Side-chain replacements in a minibinder against a cupin domain-containing protein

A tryptophan on a strand of the target, a cupin domain-containing protein from Ensifer adhaerens, is the landmark of the binding site. Several side chains of a 94-residue minibinder gather around its ring. All structures and binding outcomes described here are computed, and none has been tested by experiment.

Target sequence: MEMIRLQGREAGPADNLWLGVSTIEPGGGTTLDASASEKFYVVLTGEVIVSNGSEEVALHRWDSCRFAPGESRALRNGSSEAAMILLAMPLSPSPAAPPKT

Starting binder sequence: HIQVHRFDDNPEEDIKFIEFILKMLKAAAKKSGDKELKEAVKKIEKLLKQAKKTKDKKEKRRIIKMIMEIIVKAMKNMVLKAKLAKKKYNVSWH

Modelled complex:
Amino acid sequence: MEMIRLQGREAGPADNLWLGVSTIEPGGGTTLDASASEKFYVVLTGEVIVSNGSEEVALHRWDSCRFAPGESRALRNGSSEAAMILLAMPLSPSPAAPPKT
Amino acid sequence: HIQVHRFDDNPEEDIKFIEFILKMLKAAAKKSGDKELKEAVKKIEKLLKQAKKTKDKKEKRRIIKMIMEIIVKAMKNMVLKAKLAKKKYNVSWH
Repeated sequence: MEMIRLQGREAGPADNLWLGVSTIEPGGGTTLDASASEKFYVVLTGEVIVSNGSEEVALHRWDSCRFAPGESRALRNGSSEAAMILLAMPLSPSPAAPPKT
Repeated sequence: HIQVHRFDDNPEEDIKFIEFILKMLKAAAKKSGDKELKEAVKKIEKLLKQAKKTKDKKEKRRIIKMIMEIIVKAMKNMVLKAKLAKKKYNVSWH
């Protein structure tokens, strides 16, 4: 699973958010993890299963979701085709959030 | 609870989401000078204006779907150009 940043940071100036696109191969995804950052995901192509550790929700093309700061998050592609997602996250961590190392 | 938005359930919420994405695409187009992205932004702005004016929900949904197709194509093109420039960022921030 690989992300390409499209806006913000190394991809140029942005005021509040950065944007990235990730391609998730069949059977690919993330571990279950939490961060201080609010996170938005949009399914651009394919489908993605999102989880907070307690529930799973299948997202189809153009569906989107939000994870609150500190909420656990996992993504997986349970389909046989590659999925693409748009990510939008704050440039700055939450004022209360420690930096990730 | 995972906060989920189902596309096509509520056109007014789809429009709000499109406005959010459009703001970021406009900033990208201005900074990069990318002509294809600038054209995509112009098309989205025109269609979004039409979607806001249209009172018929079927027609509004049709226009919103057209906008989403343009957004997806623009994002794919941006990814392709980033890959050709070998700009990768491997992170676990998903």

The binder's first strand pairs with the backbone of target Ser64 and Arg66, close to the tryptophan, Trp62, while its first and third helices cover a largely hydrophobic surface. Each design makes replacements in the current lead, which is initially the starting binder.

Design 1 changes Ile2 to Arg, Phe7 to Gln and Lys76 to Arg. Binder Ile2 sits in a pocket that includes target Val50 and Phe67, while Phe7 touches target Trp62 and Lys76 touches target Met84. The combination is a large predicted loss for binding. No reliable binding arrangement emerges, possibly because two hydrophobic contact residues become polar.

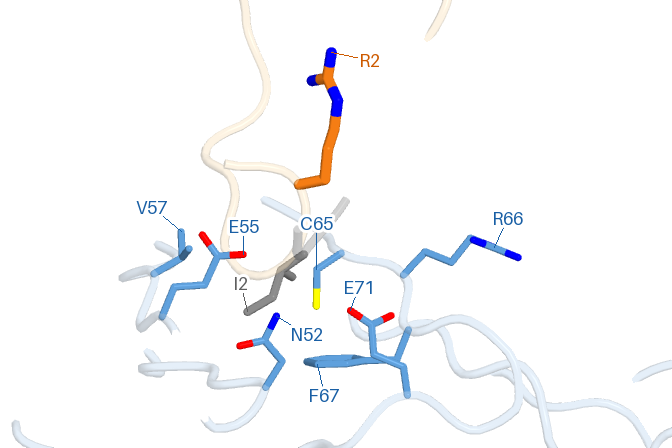
Ile2 to Arg, overlaid on the earlier pose near target Asn52, Glu55 and Phe67, with the old side chain gray, the new one orange and target residues blue. Only one of the repeated predictions is pictured each time, with dashes for its possible hydrogen bonds; the text counts only contacts that most of the models share.

Design 2 changes Phe17 to Met and Glu69 to Asp, at helical positions touching target Val42 and Trp62, respectively. Introducing the pair leaves predicted affinity about the same, and it is not adopted. Both contacts persist, and binder Ile21 gains one with target Leu86. Keeping one residue hydrophobic and the other acidic probably explains the tolerance.

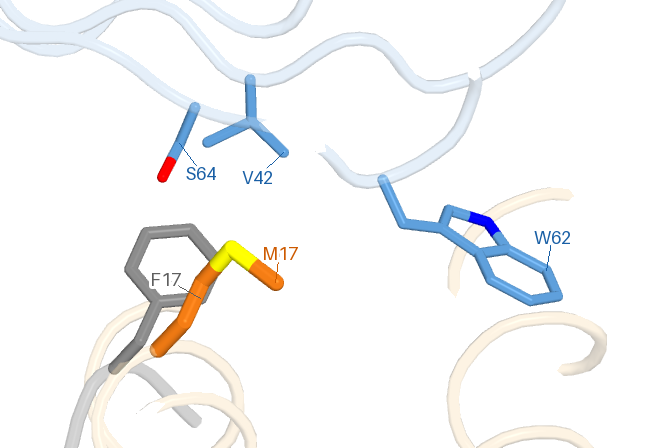
Phe17 to Met, with target Val42, Trp62 and Ser64.

Design 3 changes Ile2 to His in the pocket and His5 to Asp where the binder's backbone pairs with target Ser64. One would expect this variant to bind far more weakly than the current lead. Its position on the target is uncertain. Histidine may be too polar for the pocket, or aspartate, a poor strand former, may disturb the pairing.

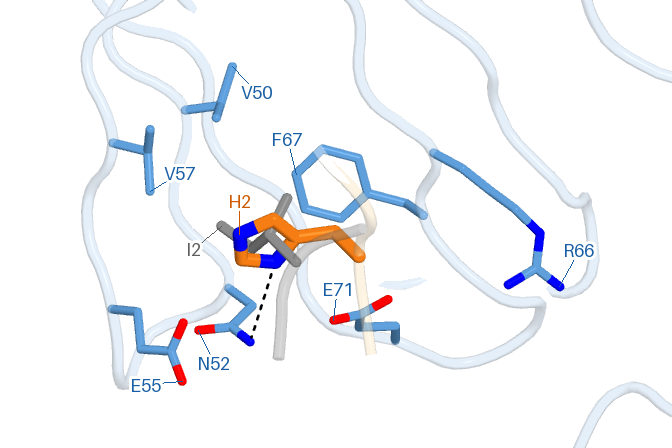
Ile2 to His, with target Val50, Glu55 and Phe67.

Design 4 changes Val4 to Ser, Phe7 to Asp and Met78 to Trp. Binder Val4 rests on target Val57 and Leu59, Phe7 on target Trp62, and Met78 on target Leu6. With these replacements, the binder is predicted to grip the target far worse. No dependable complex results, and either lost hydrophobic packing or the bulk of tryptophan could be responsible.

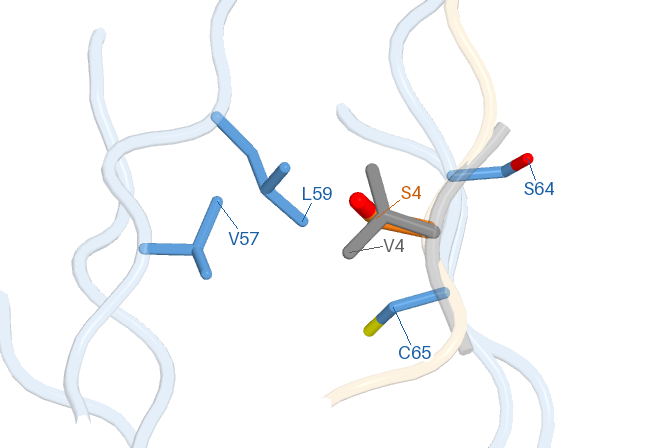
Val4 to Ser, with target Val57 and Leu59.

Design 5 changes His5 to Asn, Met68 to Gln and His94 to Phe. Binder His5 pairs with target Ser64, Met68 touches target Trp62, and His94 contacts target Thr30 and Lys39. This binder is a much weaker predicted hit than the current lead. It cannot be placed with confidence. A polar amide may suit the tryptophan less than methionine does, although the three effects cannot be separated.

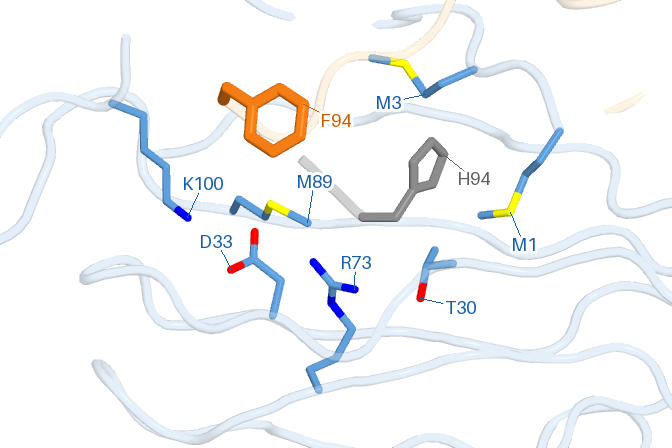
His94 to Phe, overlaid on the earlier pose near target Met1, Thr30 and Arg73.

Design 6 changes Ile2 to Leu in the pocket and Phe7 to Val beside target Trp62. Given these replacements, the binder is expected to bind far worse. Both positions keep their partners, but the binder shifts: its Phe17 gains contacts, while its Val4, Phe20 and Lys65 lose target Val57, Leu17 and Trp62, respectively. Side-chain shape therefore seems to matter at one or both replaced positions.

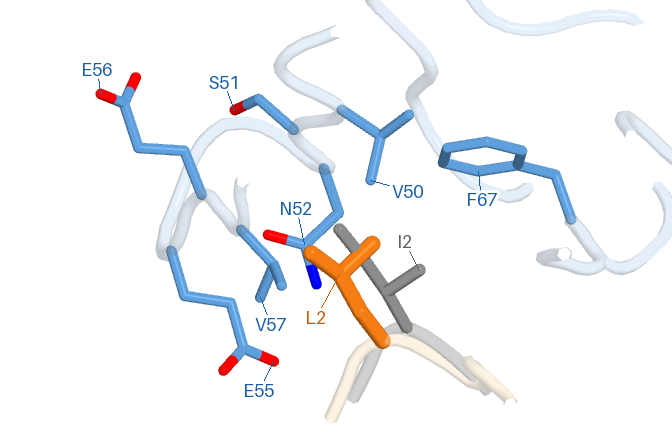
Ile2 to Leu, with target Val50, Val57 and Phe67.

Design 7 changes Lys31 to Tyr, where the binder's first helix meets target Pro13. The replacement is a predicted gain for binding, and this design becomes the current lead. The tyrosine covers target Gly12 as well as Pro13, although binder Val4 loses target Val57. A flat aromatic ring probably fits this glycine and proline loop better than a flexible lysine.

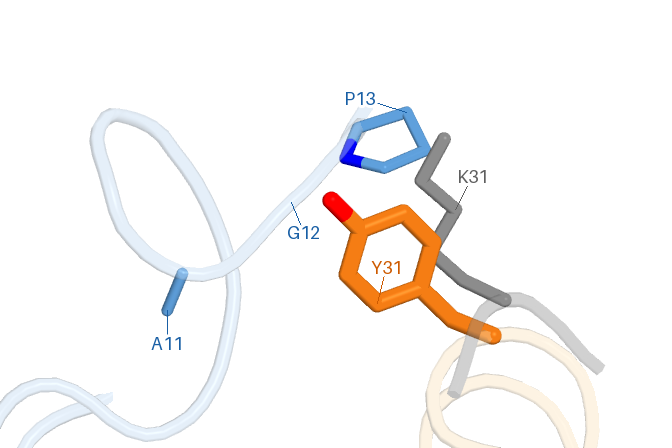
Lys31 to Tyr, with target Ala11, Gly12 and Pro13.

Design 8 changes Lys65 to Met, at a third-helix position lying against target Trp62. Introducing it sharply lowers predicted affinity. The methionine only grazes target Arg61 and Trp62. Lysine may offer both packing and an attraction between its positive charge and the aromatic ring, which a neutral side chain cannot reproduce.

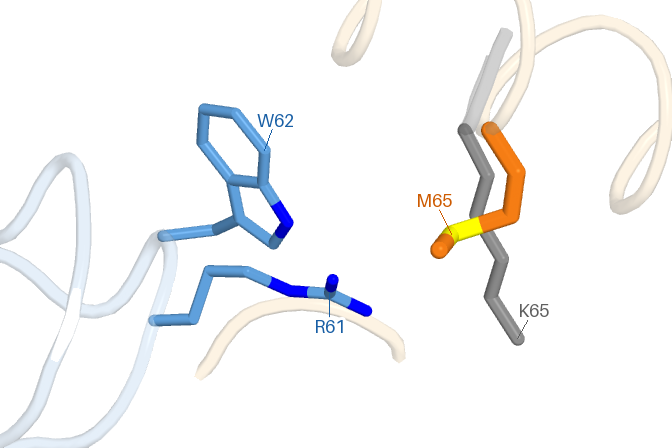
Lys65 to Met, with target Arg61 and Trp62.

Design 9 changes Met68 to Gly and Lys83 to Asn. Binder Met68 touches target Trp62, while Lys83 lies on target Ile4 and forms a salt bridge with target Glu2. The variant is expected to bind much more weakly than the current lead. It finds no convincing placement, perhaps because both replacements remove contact surface and favor a helix less.

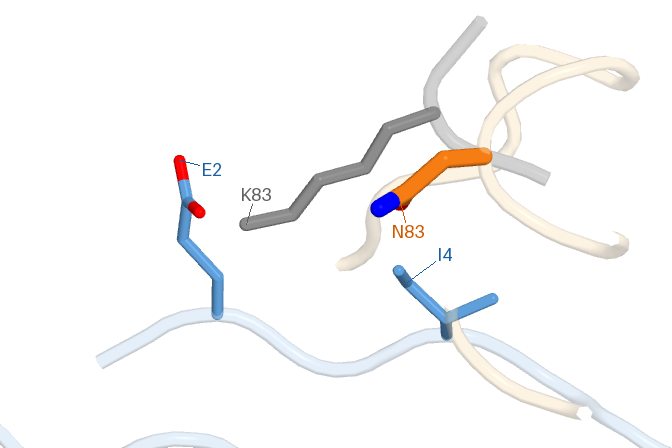
Lys83 to Asn, with target Glu2 and Ile4.

Design 10 changes Ile21 to Lys and Glu69 to Gln. The isoleucine brushes target Leu86, and the glutamate lies against target Trp62. With this pair, the binder's modelled grip is far worse. The bound arrangement is unresolved. A charge introduced near hydrophobic surface is a plausible cause, though losing the acid may also contribute.

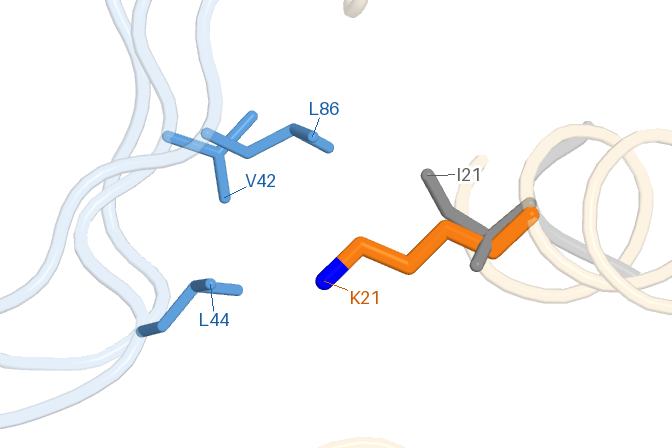
Ile21 to Lys, overlaid on the earlier pose near target Val42, Leu44 and Leu86.

Design 11 changes Phe20 to Ile, at a first-helix position touching target Leu17. The result is a predicted hit comparable to the current lead, which stays in place. The isoleucine makes no lasting contact with the target, suggesting that the ring's contact contributes little.

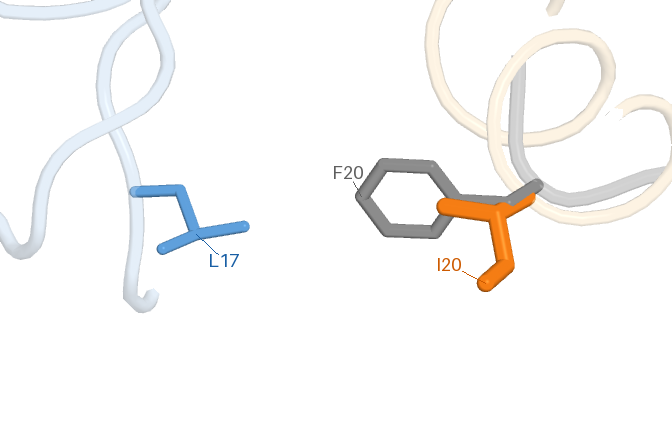
Phe20 to Ile, with target Leu17.

Design 12 changes Phe7 to Tyr and Lys65 to Val, both at positions touching target Trp62. If given these replacements, the binder is predicted to bind far worse. Both new residues still touch the tryptophan, and the backbone hydrogen bond to target Asp63 survives, so the contacts do not explain the result. Loss of the lysine's charge would be consistent with design 8, but the added hydroxyl could also matter.

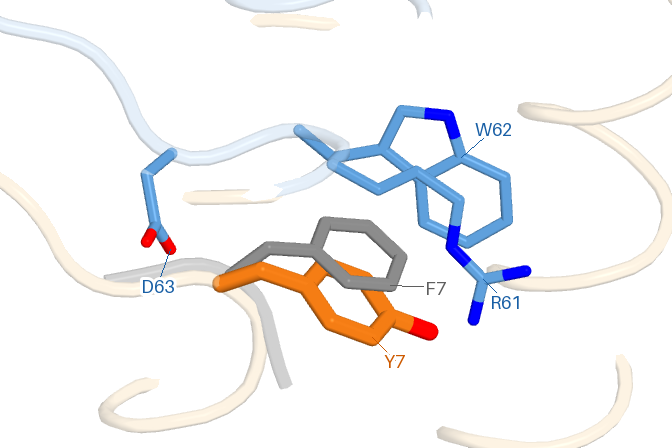
Phe7 to Tyr, with target Arg61, Trp62 and Asp63.

Design 13 changes Lys88 to Ala and His94 to Phe, two tail residues without persistent target contacts in the current lead. The pair is a predicted loss for binding. Binder Ala88 reaches target Ile4, and Phe94 contacts target Met1, Ser22, Arg73 and Leu87. Binder Val4 and Val91 also gain contacts, while Ile2 loses target Val57. With so much added contact, the reason for the loss is unclear.

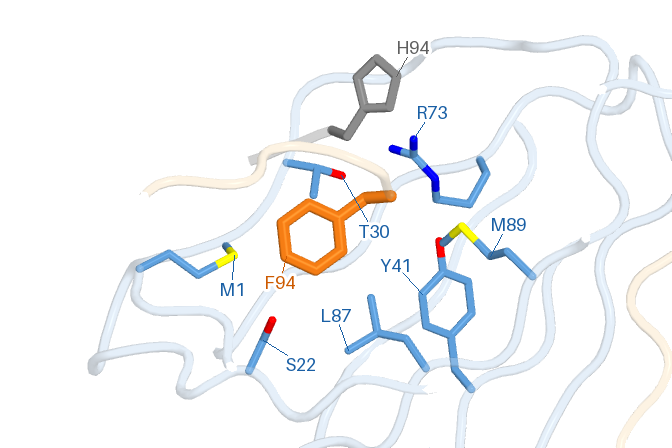
His94 to Phe, with the earlier binder overlaid on the new pose near target Met1, Ser22, Arg73 and Leu87.

Design 14 changes Met24 to Leu and Ala28 to Leu in the first helix. The methionine rests on target Leu19, and the alanine just reaches target Gln7. Introducing both leucines raises predicted affinity, and they join Tyr31 in the current lead. Binder Leu24 keeps the existing contact, while Leu28 meets target Leu6 and makes a backbone hydrogen bond to target Gln7. Among other shifts, binder Tyr31 gains a hydrogen bond to target Asp15, and Phe20 leaves target Leu17. Fuller packing along the helix probably helps, but neither leucine can be credited alone.

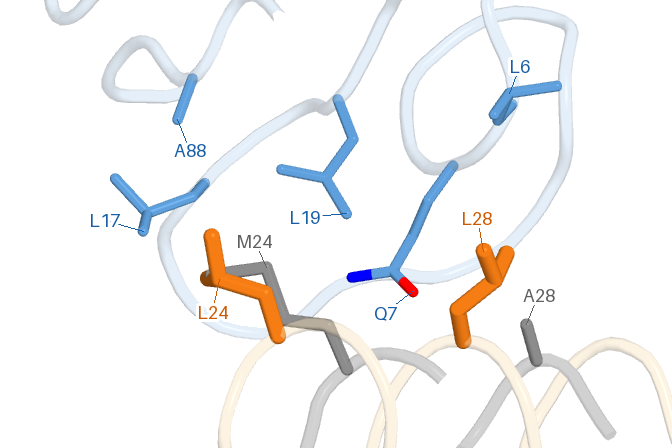
Met24 to Leu and Ala28 to Leu, with target Leu6, Gln7 and Leu19.

Design 15 changes Arg6 to Lys, Ala27 to Ser and Tyr89 to Pro. Binder Arg6 forms a salt bridge with target Asp63 and a hydrogen bond to the backbone of target Ala58. Binder Ala27 skims target Gln7, and Tyr89 has no stable target partner. One would expect this variant to bind more tightly, and it becomes the current lead. The lysine preserves both interactions, the serine hydrogen-bonds to target Gln7, and the proline makes no regular contact. Binder Val4 also regains target Val57. The new hydrogen bond is a plausible contributor, though its effect is not isolated.

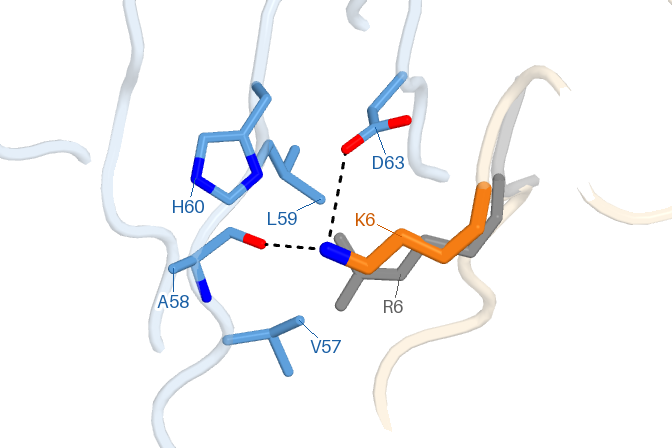
Arg6 to Lys, with target Ala58 and Asp63.

Design 16 changes His1 to Arg, His5 to Thr and Ala82 to Val. Binder His1 lightly touches target Asn52, Glu55 and Glu71, His5 pairs with target Ser64, and Ala82 grazes target Ile4 and Leu6. With these replacements, the binder is predicted to grip the target worse. The arginine lies against target Glu55, the threonine keeps the strand pairing, and the valine meets target Ile4. These contacts offer no clear cause for the decline.

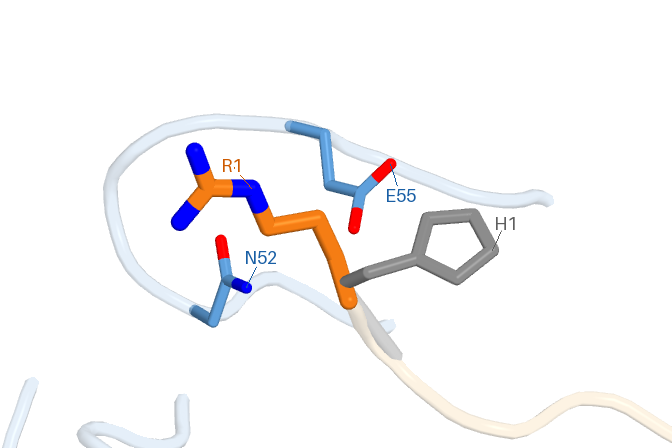
His1 to Arg, with target Asn52 and Glu55.

Design 15 is the best overall, with a confidently modelled interface and far better predicted binding than the starting binder. It carries Arg6 to Lys, Met24 to Leu, Ala27 to Ser, Ala28 to Leu, Lys31 to Tyr and Tyr89 to Pro.

Final binder sequence: HIQVHKFDDNPEEDIKFIEFILKLLKSLAKYSGDKELKEAVKKIEKLLKQAKKTKDKKEKRRIIKMIMEIIVKAMKNMVLKAKLAKKKPNVSWH

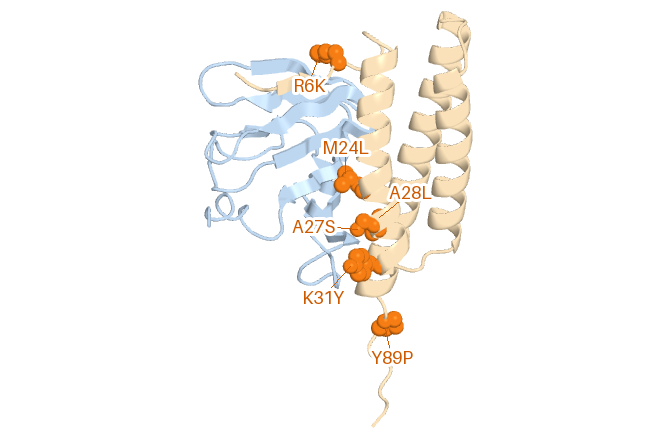
The final complex, with the target pale blue, the binder pale orange and side chains that differ from the start as orange spheres.

The predictions favor a binder that pairs a strand with target Ser64 and Arg66, seats Ile2 by target Val50 and Phe67, lays Val4 on target Val57 and Leu59, and offers target Asp63 a positive residue at position 6. Around target Trp62, they favor keeping binder Phe7, Lys65 and Met68, with either acid at position 69. Of these, only Lys65 is tested alone. Along the first helix, they favor tyrosine at 31 against target Pro13 and, on the evidence of combined replacements, leucines at 24 and 28 with serine at 27 facing target Gln7. Binder positions 17 and 20 tolerate the other hydrophobic residues tried.

The predictions disfavor designs that remove Lys65, reshape Ile2 or Phe7, or put polar residues at the binder's hydrophobic contact positions. Extra contacts at the binder's ends bring no predicted benefit in the combinations examined.